A nanobody against holo-[acyl-carrier-protein] synthase

A tryptophan sat beside a patch of leucine, isoleucine and phenylalanine in this largely helical site on holo-[acyl-carrier-protein] synthase from Polaromonas sp. Lysines, arginines and a methionine-bearing loop lay nearby. The binder was a 118-residue nanobody, numbered here sequentially rather than by an antibody scheme.

Target sequence: MIYGVGTDICDVRRIRASLERHGERLAQKILSEAELATWKERSERWPDRGVRYLATRFSAKEAFSKAIGLGMRMPMTWRHCEISKAASGKPEIVLHGPLKDWFETRQLSVHVSVTDENEYAASFCVVEKNDF

Starting nanobody: QVQLQESGGGLVQAGGSLRLSCAASGTDFRLDTMGWYRQAPGKEREFVATIFSSGSANYADSVKGRFTISRDNAKNTVYLQMNSLKPEDTAVYYCAVSDVLSGGKRYWGQGTQVTVSS

The predicted pose of the binder on its target:
């Protein structure tokens, strides 16, 4: 059963401007520990790819927040919603802390698709409620 | 320091319209999620509307089709257009921000009174 869907389009230029104003602090507030490590590595080698990485994660987390119906209300937080890759390379959402507990207690599952092109990152998220 | 200042409240007859504004400072407004909440006397504060950084919006069922939330990033301002007002919409309306640079911490304005007479 579909619990909710969410989509988000993020203008990469907004992320770039915010990174210029706030530096690494912005990334630290948006990204999980694992994501932050990846962001640092990419930013050191290719600054533009670091900006895009952050934009894709921002977009995916907003899409997820819409799909679960909370928006940015607790227990939804940026850092507890991690975008990872399966062995196949497919993006997947890994939840942490109170957000994970909230999600699992409701017997939800999630699928995410993430893309970026030119000046935009876009994400689509489907959350399902599992029947017994 | 994050500050939110609401304006536009007042007294209006049922069926009328009001437009609320909320000016934000001390935040990176372009990345923030903004929202409106309301609290009637003796009741808990309830969600009214939210607008994401992308410009997309969600509404409480009780206000869908009557209220529209919007944002102006150049003015760091969020709006709530309230049409077809009902006496049940009478409340103090609060602006809220989920501030990305504070890790999503929520800040509230002081509130503006909306009173809808029958």
């Amino acid at each position: 059963m579909i619990y909710g869907v969410g989509t988000d389009i993020c203008d990469v230029r907004r992320i770039r401007a915010s990174l210029e104003r706030h530096g690494e602090r912005l990334a630290q507030k948006i990204l999980s520990e694992a994501e932050l490590a990846t962001w640092k590595e990419r930013s050191e080698r290719w600054p533009d790819r670091g900006v895009r990485y952050l934009a894709t994660r921002f977009s995916a987390k907003e899409a997820f927040s819409k799909a679960i119906g909370l928006g940015m209300r607790m227990p939804m937080t940026w850092r507890h919603c991690e975008i990872s890759k399966a062995a196949s390379g497919k993006p997947e959402i890994v939840l942490h802390g109170p957000l994970k507990d909230w999600f699992e207690t409701r017997q939800l599952s999630v699928h995410v698709s993430v893309t970026d092109e030119n000046e935009y990152a876009a994400s689509f998220c489907v959350v399902e409620k599992n029947d017994f | 320091q994050v500050q939110l200042q609401e304006s536009g409240g007042g007294l209006v007859q049922a069926g009328g319209s009001l437009r609320l504004s909320c000016a934000a400072s001390g935040t990176d407004f372009r990345l923030d999620t903004m929202g409106w909440y309301r609290q009637a006397p003796g009741k808990e504060r309830e969600f009214v509307a939210t607008i994401f950084s992308s410009g997309s919006a969600n509404y409480a069922d009780s206000v869908k089709g009557r209220f529209t939330i919007s944002r102006d990033n150049a003015k760091n301002t969020v709006y709530l257009q309230m049409n077809s007002l009902k006496p049940e919409d009478t409340a103090v309306y609060y602006c809220a921000v989920s501030d990305v640079l504070s890790g999503g911490k929520r800040y509230w304005g002081q509130g503006t009174q909306v009173t809808v007479s029958s």

All structures and binding effects here were computed, and only experiments could confirm them. Every mutation was in the binder, and each mutant was built on and compared with the best design so far, called the template.

Mutant 1. All told, the R30E, L31V, L101R, R106S mutant was predicted to bind more weakly than the starting design. Binder residue 101 had packed on target His22 and Leu26; as arginine, it lay against Lys29 and near the like charge of Arg25, a plausible penalty. Binder Glu30 formed a salt bridge to target Arg21 while binder Asp28 lost its own. Binder Val31 traded target Ser18 for Trp78, and binder Ser106 left target Arg73 to hydrogen-bond with the Met72 backbone.

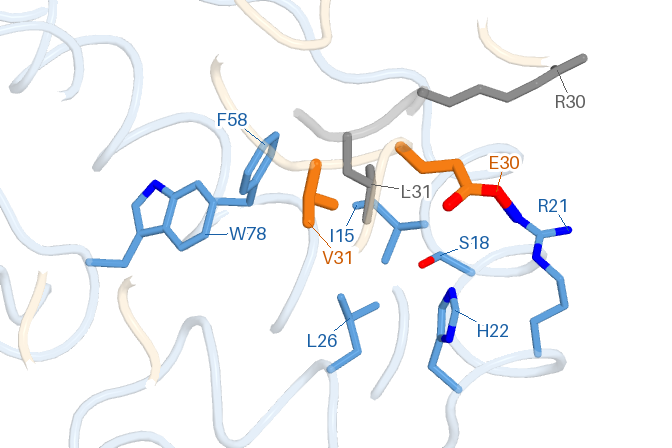
L31V and R30E near target Ser18, Arg21, Leu26, Phe58 and Trp78, with old side chains gray, new ones orange and target residues blue. The close-ups each come from a single predicted structure, whose polar contacts are dashed; the discussion ignores those that don't recur across predictions.

Mutant 2. When S56P was modeled, the complex was greatly destabilized, and no reliable binding geometry emerged. Binder Ser56, in CDR2, had hydrogen-bonded to target Lys66. Proline has no polar side chain and restricts the backbone, either of which could have mattered.

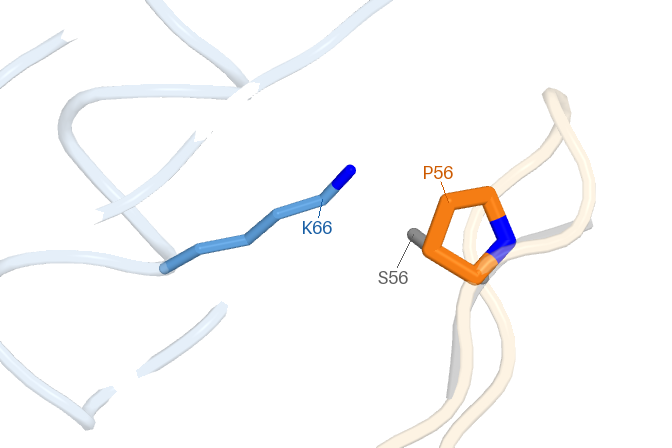
S56P laid onto the template's pose, beside target Lys66.

Mutant 3. With L31R, S54D and L101W, binding was expected to fall far below the template's. The mutant could not be placed with confidence. Binder Leu31 and Leu101 had both rested on target Leu26, where added charge or bulk might fit poorly, and binder Ser54 had hydrogen-bonded to target Lys66. No single mutation could be blamed.

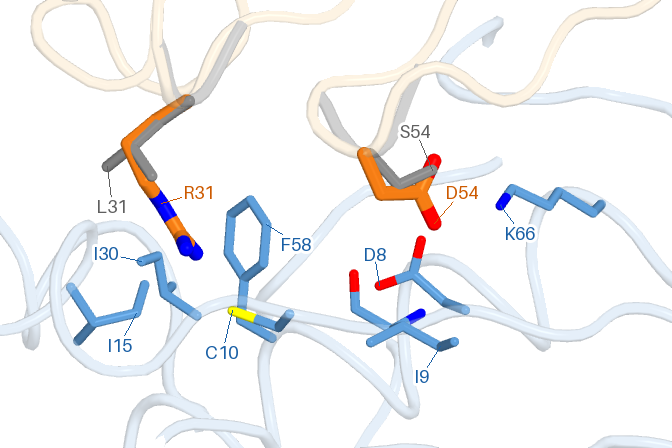
L31R and S54D laid onto the template's pose, near target Asp8, Ile15, Phe58 and Lys66.

Mutant 4. The L31H, S53N, L101F, R106E mutant was predicted to bind much more weakly. Its position on the target was uncertain. Rings replaced both binder leucines at the hydrophobic patch, and the binder also lost Ser53, which had hydrogen-bonded to target Arg14 and Glu62, and Arg106, which had touched target Arg73. Crowding was one possible cause.

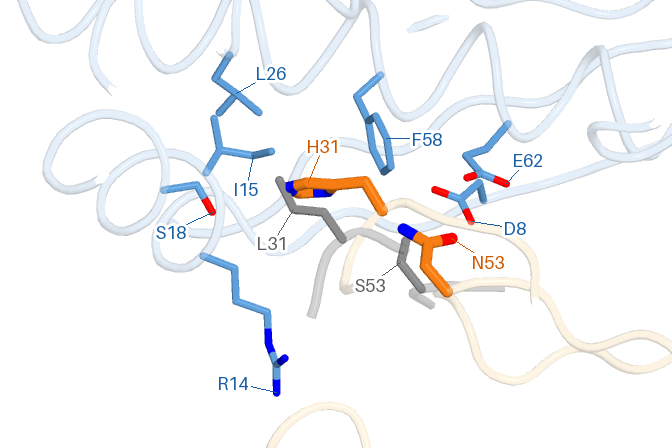
L31H and S53N near target Arg14, Leu26, Phe58 and Glu62.

Mutant 5. When S56E was modeled, the complex was essentially unaffected, so the template stayed. The binder's hydrogen bond to target Lys66 became a salt bridge with some packing. Charged groups give up favorable contact with water when they pair, which may have canceled the gain.

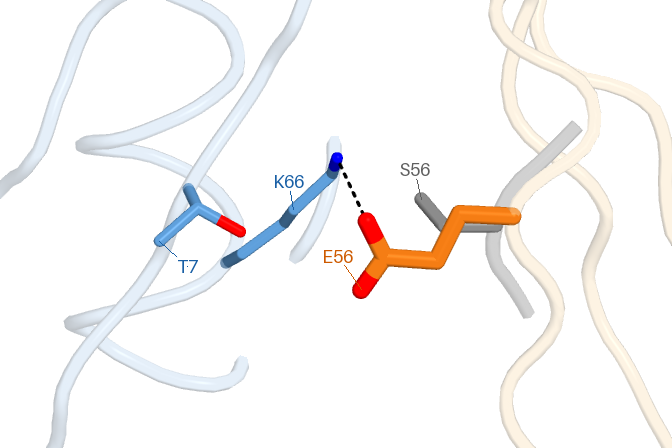
S56E beside target Thr7 and Lys66.

Mutant 6. With L101M, binding was expected to increase, and this mutant became the template. Binder Leu101, in CDR3, had packed on target His22 and Leu26, with a backbone-mediated hydrogen bond to Arg25. Methionine lost that bond but packed on Arg25 as well as its neighbors. Its flexible, unbranched chain probably followed this helical surface more closely.

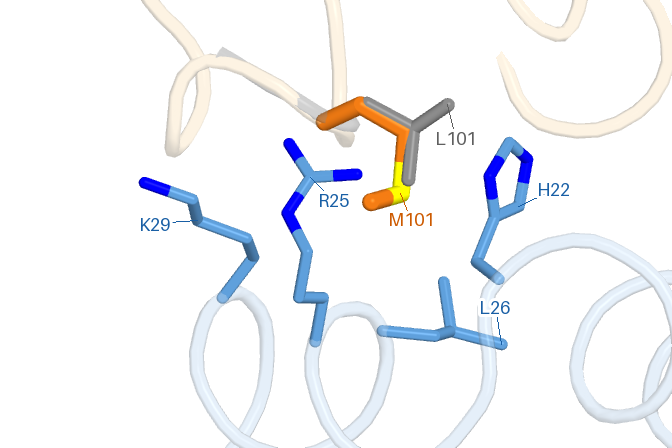
L101M against target His22, Arg25, Leu26 and Lys29.

Mutant 7. Overall, the L31Y, S98Y, M101E mutant was predicted to bind far more weakly. No dependable complex was found. Binder Leu31 had packed on target Ser18 and Phe58, and binder Ser98 on target Met72, so tyrosines may have overfilled those spaces. Binder Glu101 also brought charge to a position that had offered hydrophobic packing.

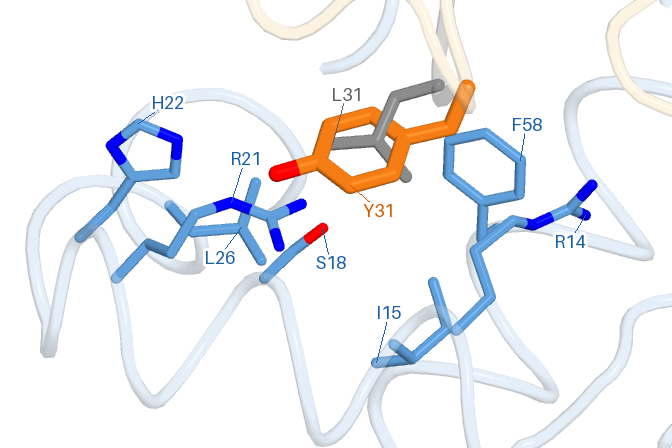
L31Y laid onto the template's pose, near target Ile15, Ser18, Leu26 and Phe58.

Mutant 8. Modeling D28N, S53G and V100F left the complex strongly destabilized, with no trustworthy arrangement. The mutations removed the charge that paired binder Asp28 with target Arg21, and the binder Ser53 hydroxyl near target Glu62. They also put a large ring where binder Val100 had met target Ile30 and Trp78. Any of these could have contributed.

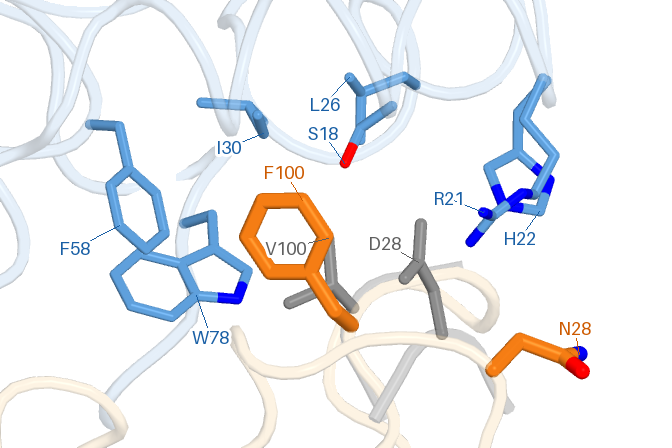
V100F and D28N near target Arg21, His22, Ile30 and Trp78.

Mutant 9. With S54Y, V100M and G103H, binding was expected to drop sharply. The binding mode was left unresolved. Binder Ser54 had only grazed the region around target Asp8 and Lys66, and binder Gly103 had just brushed target Lys29 and Trp78. Sparse contact need not mean spare room, and the rings, or the longer binder Met100, may not have fitted.

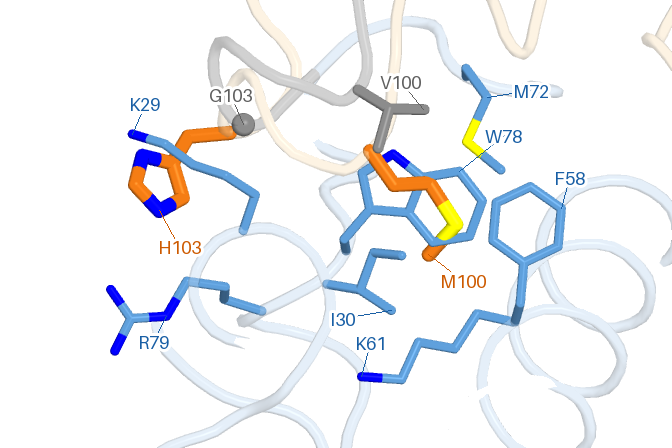
V100M and G103H laid onto the template's pose, near target Lys29, Ile30, Phe58 and Trp78.

Mutant 10. The L31F, S54F, G104L mutant was predicted to bind much less well. It settled into no convincing position. Bulk was added at binder residue 31 by target Phe58, at 54 by the polar residues around target Lys66, and at 104 by target Trp78. Clashes or the loss of glycine's flexibility were possible explanations.

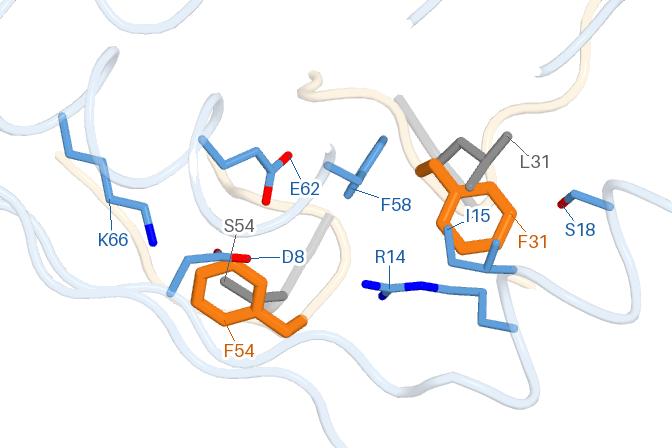
S54F and L31F laid onto the template's pose, near target Arg14, Phe58, Glu62 and Lys66.

Mutant 11. When F52R was modeled, the complex was destabilized. Binder Phe52 had packed on target Lys66 and Gly71. Arginine gained a salt bridge to target Glu62 and a hydrogen bond to Ser65, but sat near the positive charge of Lys66. Binder Ser53 lost its bond to target Glu62, and binder Asp28 its bridge to target Arg21. These costs apparently outweighed the gains.

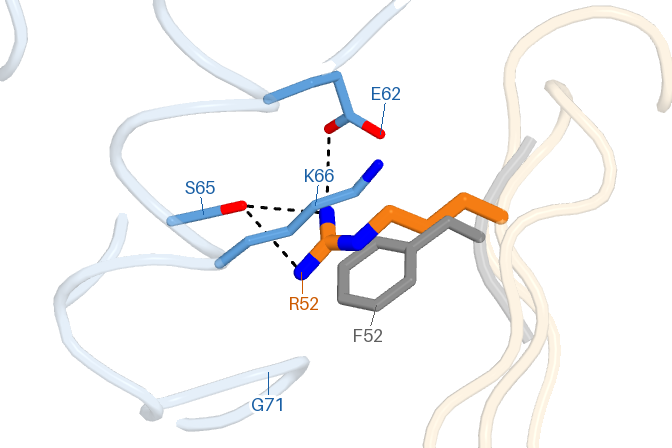
F52R among target Glu62, Ser65, Lys66 and Gly71.

Mutant 12. With M101F, binding was expected to decrease steeply, and no confident placement was obtained. Binder Met101 had fitted against target His22, Arg25 and Leu26. Phenylalanine is also hydrophobic, so this lone mutation suggested that shape mattered: the surface accepted leucine or methionine but apparently not a rigid ring.

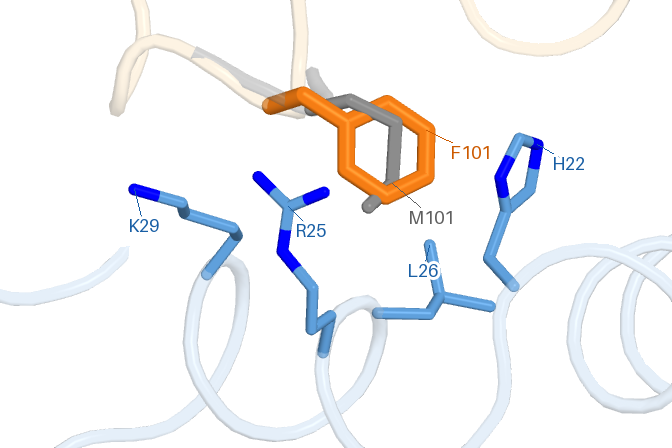
M101F near target His22, Arg25, Leu26 and Lys29.

Mutant 13. All told, the R106E mutant was predicted to bind more strongly, and it became the template. Binder Arg106 had packed on target Arg73, whereas glutamate hardly reached it. Relief of like-charge repulsion was plausible, but no salt bridge formed, and binder Asp28 and Ser98 lost contacts with target Ser18 and Met72, respectively. The contacts did not clearly explain the gain.

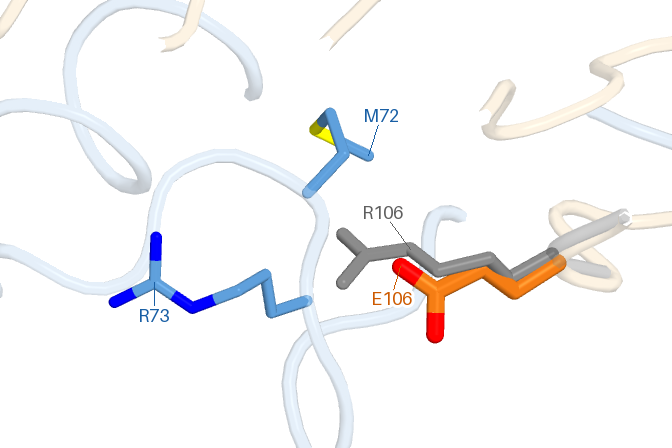
R106E near target Met72 and Arg73.

Mutant 14. When D28E, F52Y and S98K were modeled together, the complex was stabilized, and all were carried forward. Binder Ser98 had scarcely met target Met72; lysine packed on Met72 and Trp78 and hydrogen-bonded to the backbone of Met72 and Met76. The longer binder Glu28 kept its links to target Arg21 and His22 and also reached Ser18. Binder Tyr52 retained packing only on target Lys66. Greater reach at 28 and 98 probably helped, though neither was tested alone.

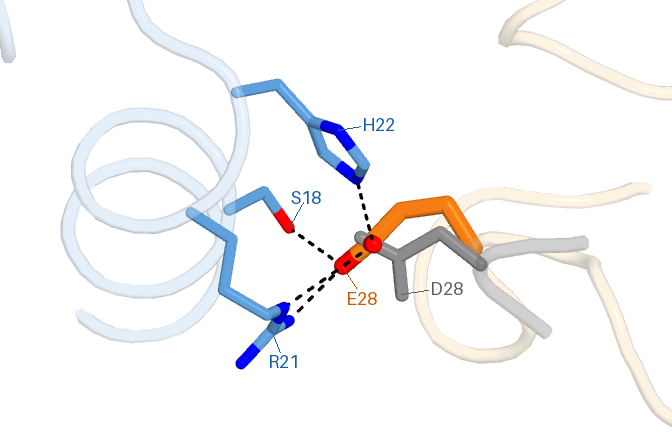
D28E beside target Ser18, Arg21 and His22.

Mutant 15. With R30E, binding was expected to stay level, and the template was kept. Binder residue 30 exchanged a backbone-mediated hydrogen bond with target Arg14 for packing on it. No salt bridge appeared, which may explain why reversing the charge achieved so little.

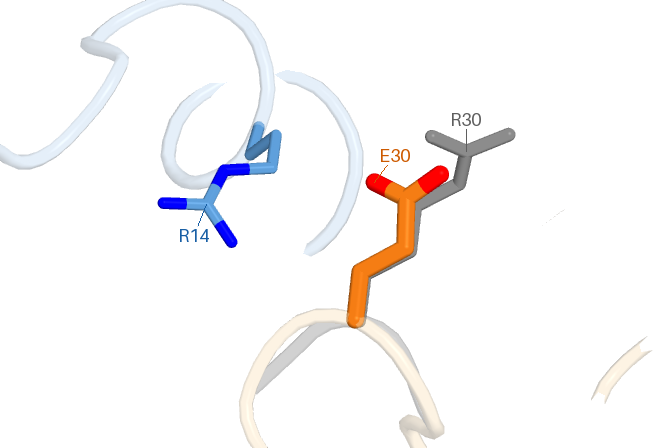
R30E beside target Arg14.

Mutant 16. The G35V mutant was predicted to bind more weakly. Binder Gly35 had lightly touched target Met72, but valine made no lasting target contact. Binder Ala96 lost its packing on target Met72, and binder Ser53 and Ser54 lost hydrogen bonds to target Glu62 and Lys66, although binder Tyr52 gained contacts. The added bulk probably shifted the interface indirectly.

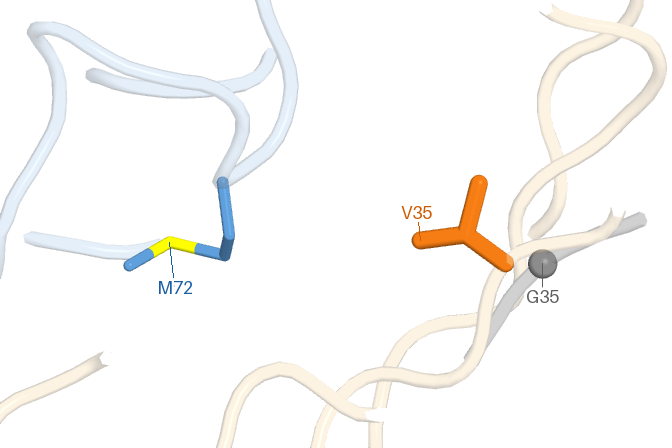
G35V near target Met72.

Mutant 17. When E28D, S54D, K98S and V100L were modeled, the complex was greatly destabilized. Binder Asp28 no longer reached target Ser18, and binder Ser98 lost lysine's hold on target Trp78 and the Met72 loop. Binder Asp54 formed a salt bridge to target Lys66, close to the like-charged Asp8. Binder Leu100 gained target Ile30 and Phe58 but lost Leu26, while binder Leu31 lost target Ile15 and Leu26. The shortened side chains were plausible causes.

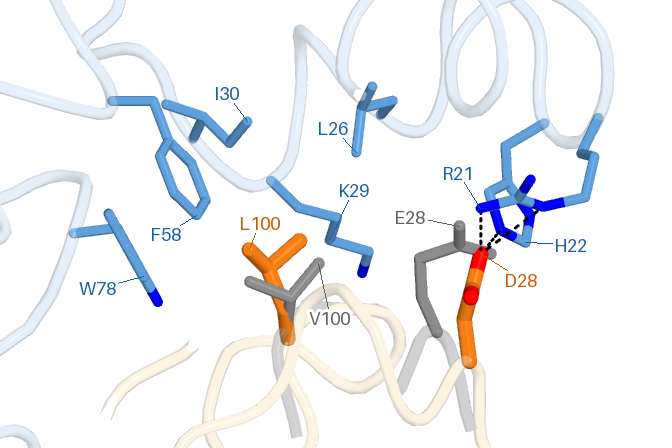
V100L and E28D near target Arg21, His22, Ile30, Phe58 and Trp78.

Mutant 18. With R30N, S54D, V100L and E106R, binding was expected to increase, making this the new template. Binder Leu100 added target Ile30 to valine's contacts with Leu26 and Trp78. Binder Asp54 turned a hydrogen bond with target Lys66 into a salt bridge and bonded to the Ile9 backbone, despite lying against Asp8. Binder Asn30 kept the hydrogen bond to target Arg14 and added packing, and the restored binder Arg106 packed on target Met72. Because mutant 17 shared S54D and V100L, their value seemed to depend on context, perhaps on keeping binder Glu28 and Lys98.

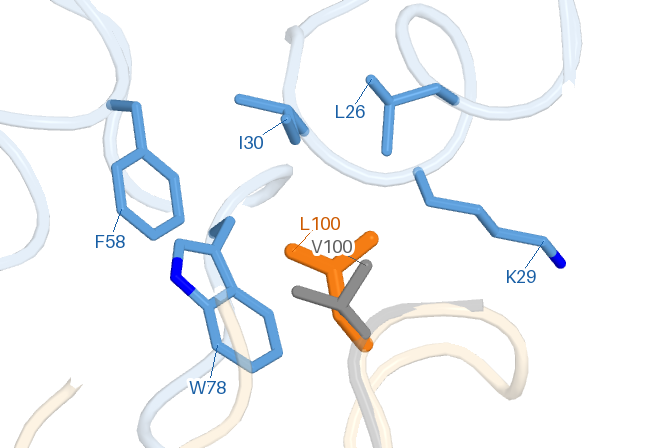
V100L among target Leu26, Lys29, Ile30, Phe58 and Trp78.

Mutant 18 was the best design overall, predicted with a confident interface and far better binding than the start. It carried D28E, R30N, F52Y, S54D, S98K, V100L and L101M.

Final nanobody: QVQLQESGGGLVQAGGSLRLSCAASGTEFNLDTMGWYRQAPGKEREFVATIYSDGSANYADSVKGRFTISRDNAKNTVYLQMNSLKPEDTAVYYCAVKDLMSGGKRYWGQGTQVTVSS

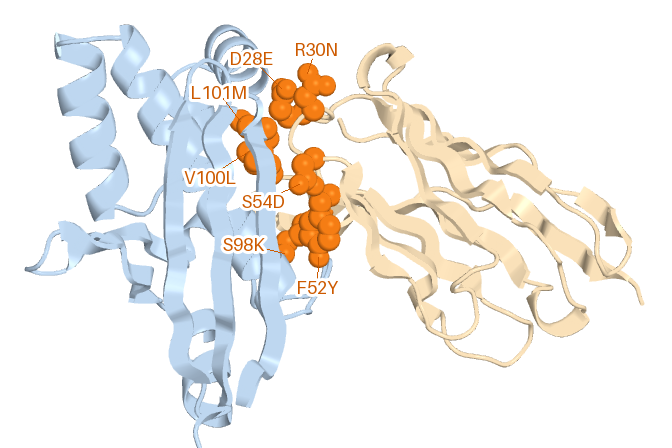
The final complex, with the target pale blue, the binder pale orange and side chains that differ from the start as orange spheres.

The predictions favored a hydrophobic center of moderate bulk: binder Leu31 and Leu100 on the target patch of Ile15, Leu26, Ile30, Phe58 and Trp78, with flexible binder Met101 along target His22, Arg25 and Leu26. Around it, they favored binder Glu28 reaching target Ser18, Arg21 and His22, and binder Lys98 spanning target Trp78 and the Met72 loop. Target Lys66 was best met by an aromatic ring at binder position 52, a small polar or acidic residue at 54, and serine or glutamate at 56. Apart from Met101, the retained mutations were supported only in combination, and the preferred charge at binder positions 30 and 106 remained unsettled.

In the binder, the predictions argued against phenylalanine at 101, proline at 56, arginine at 52 and valine at 35. Rings at 31, 54 or 100 also accompanied large predicted losses, although always alongside other mutations.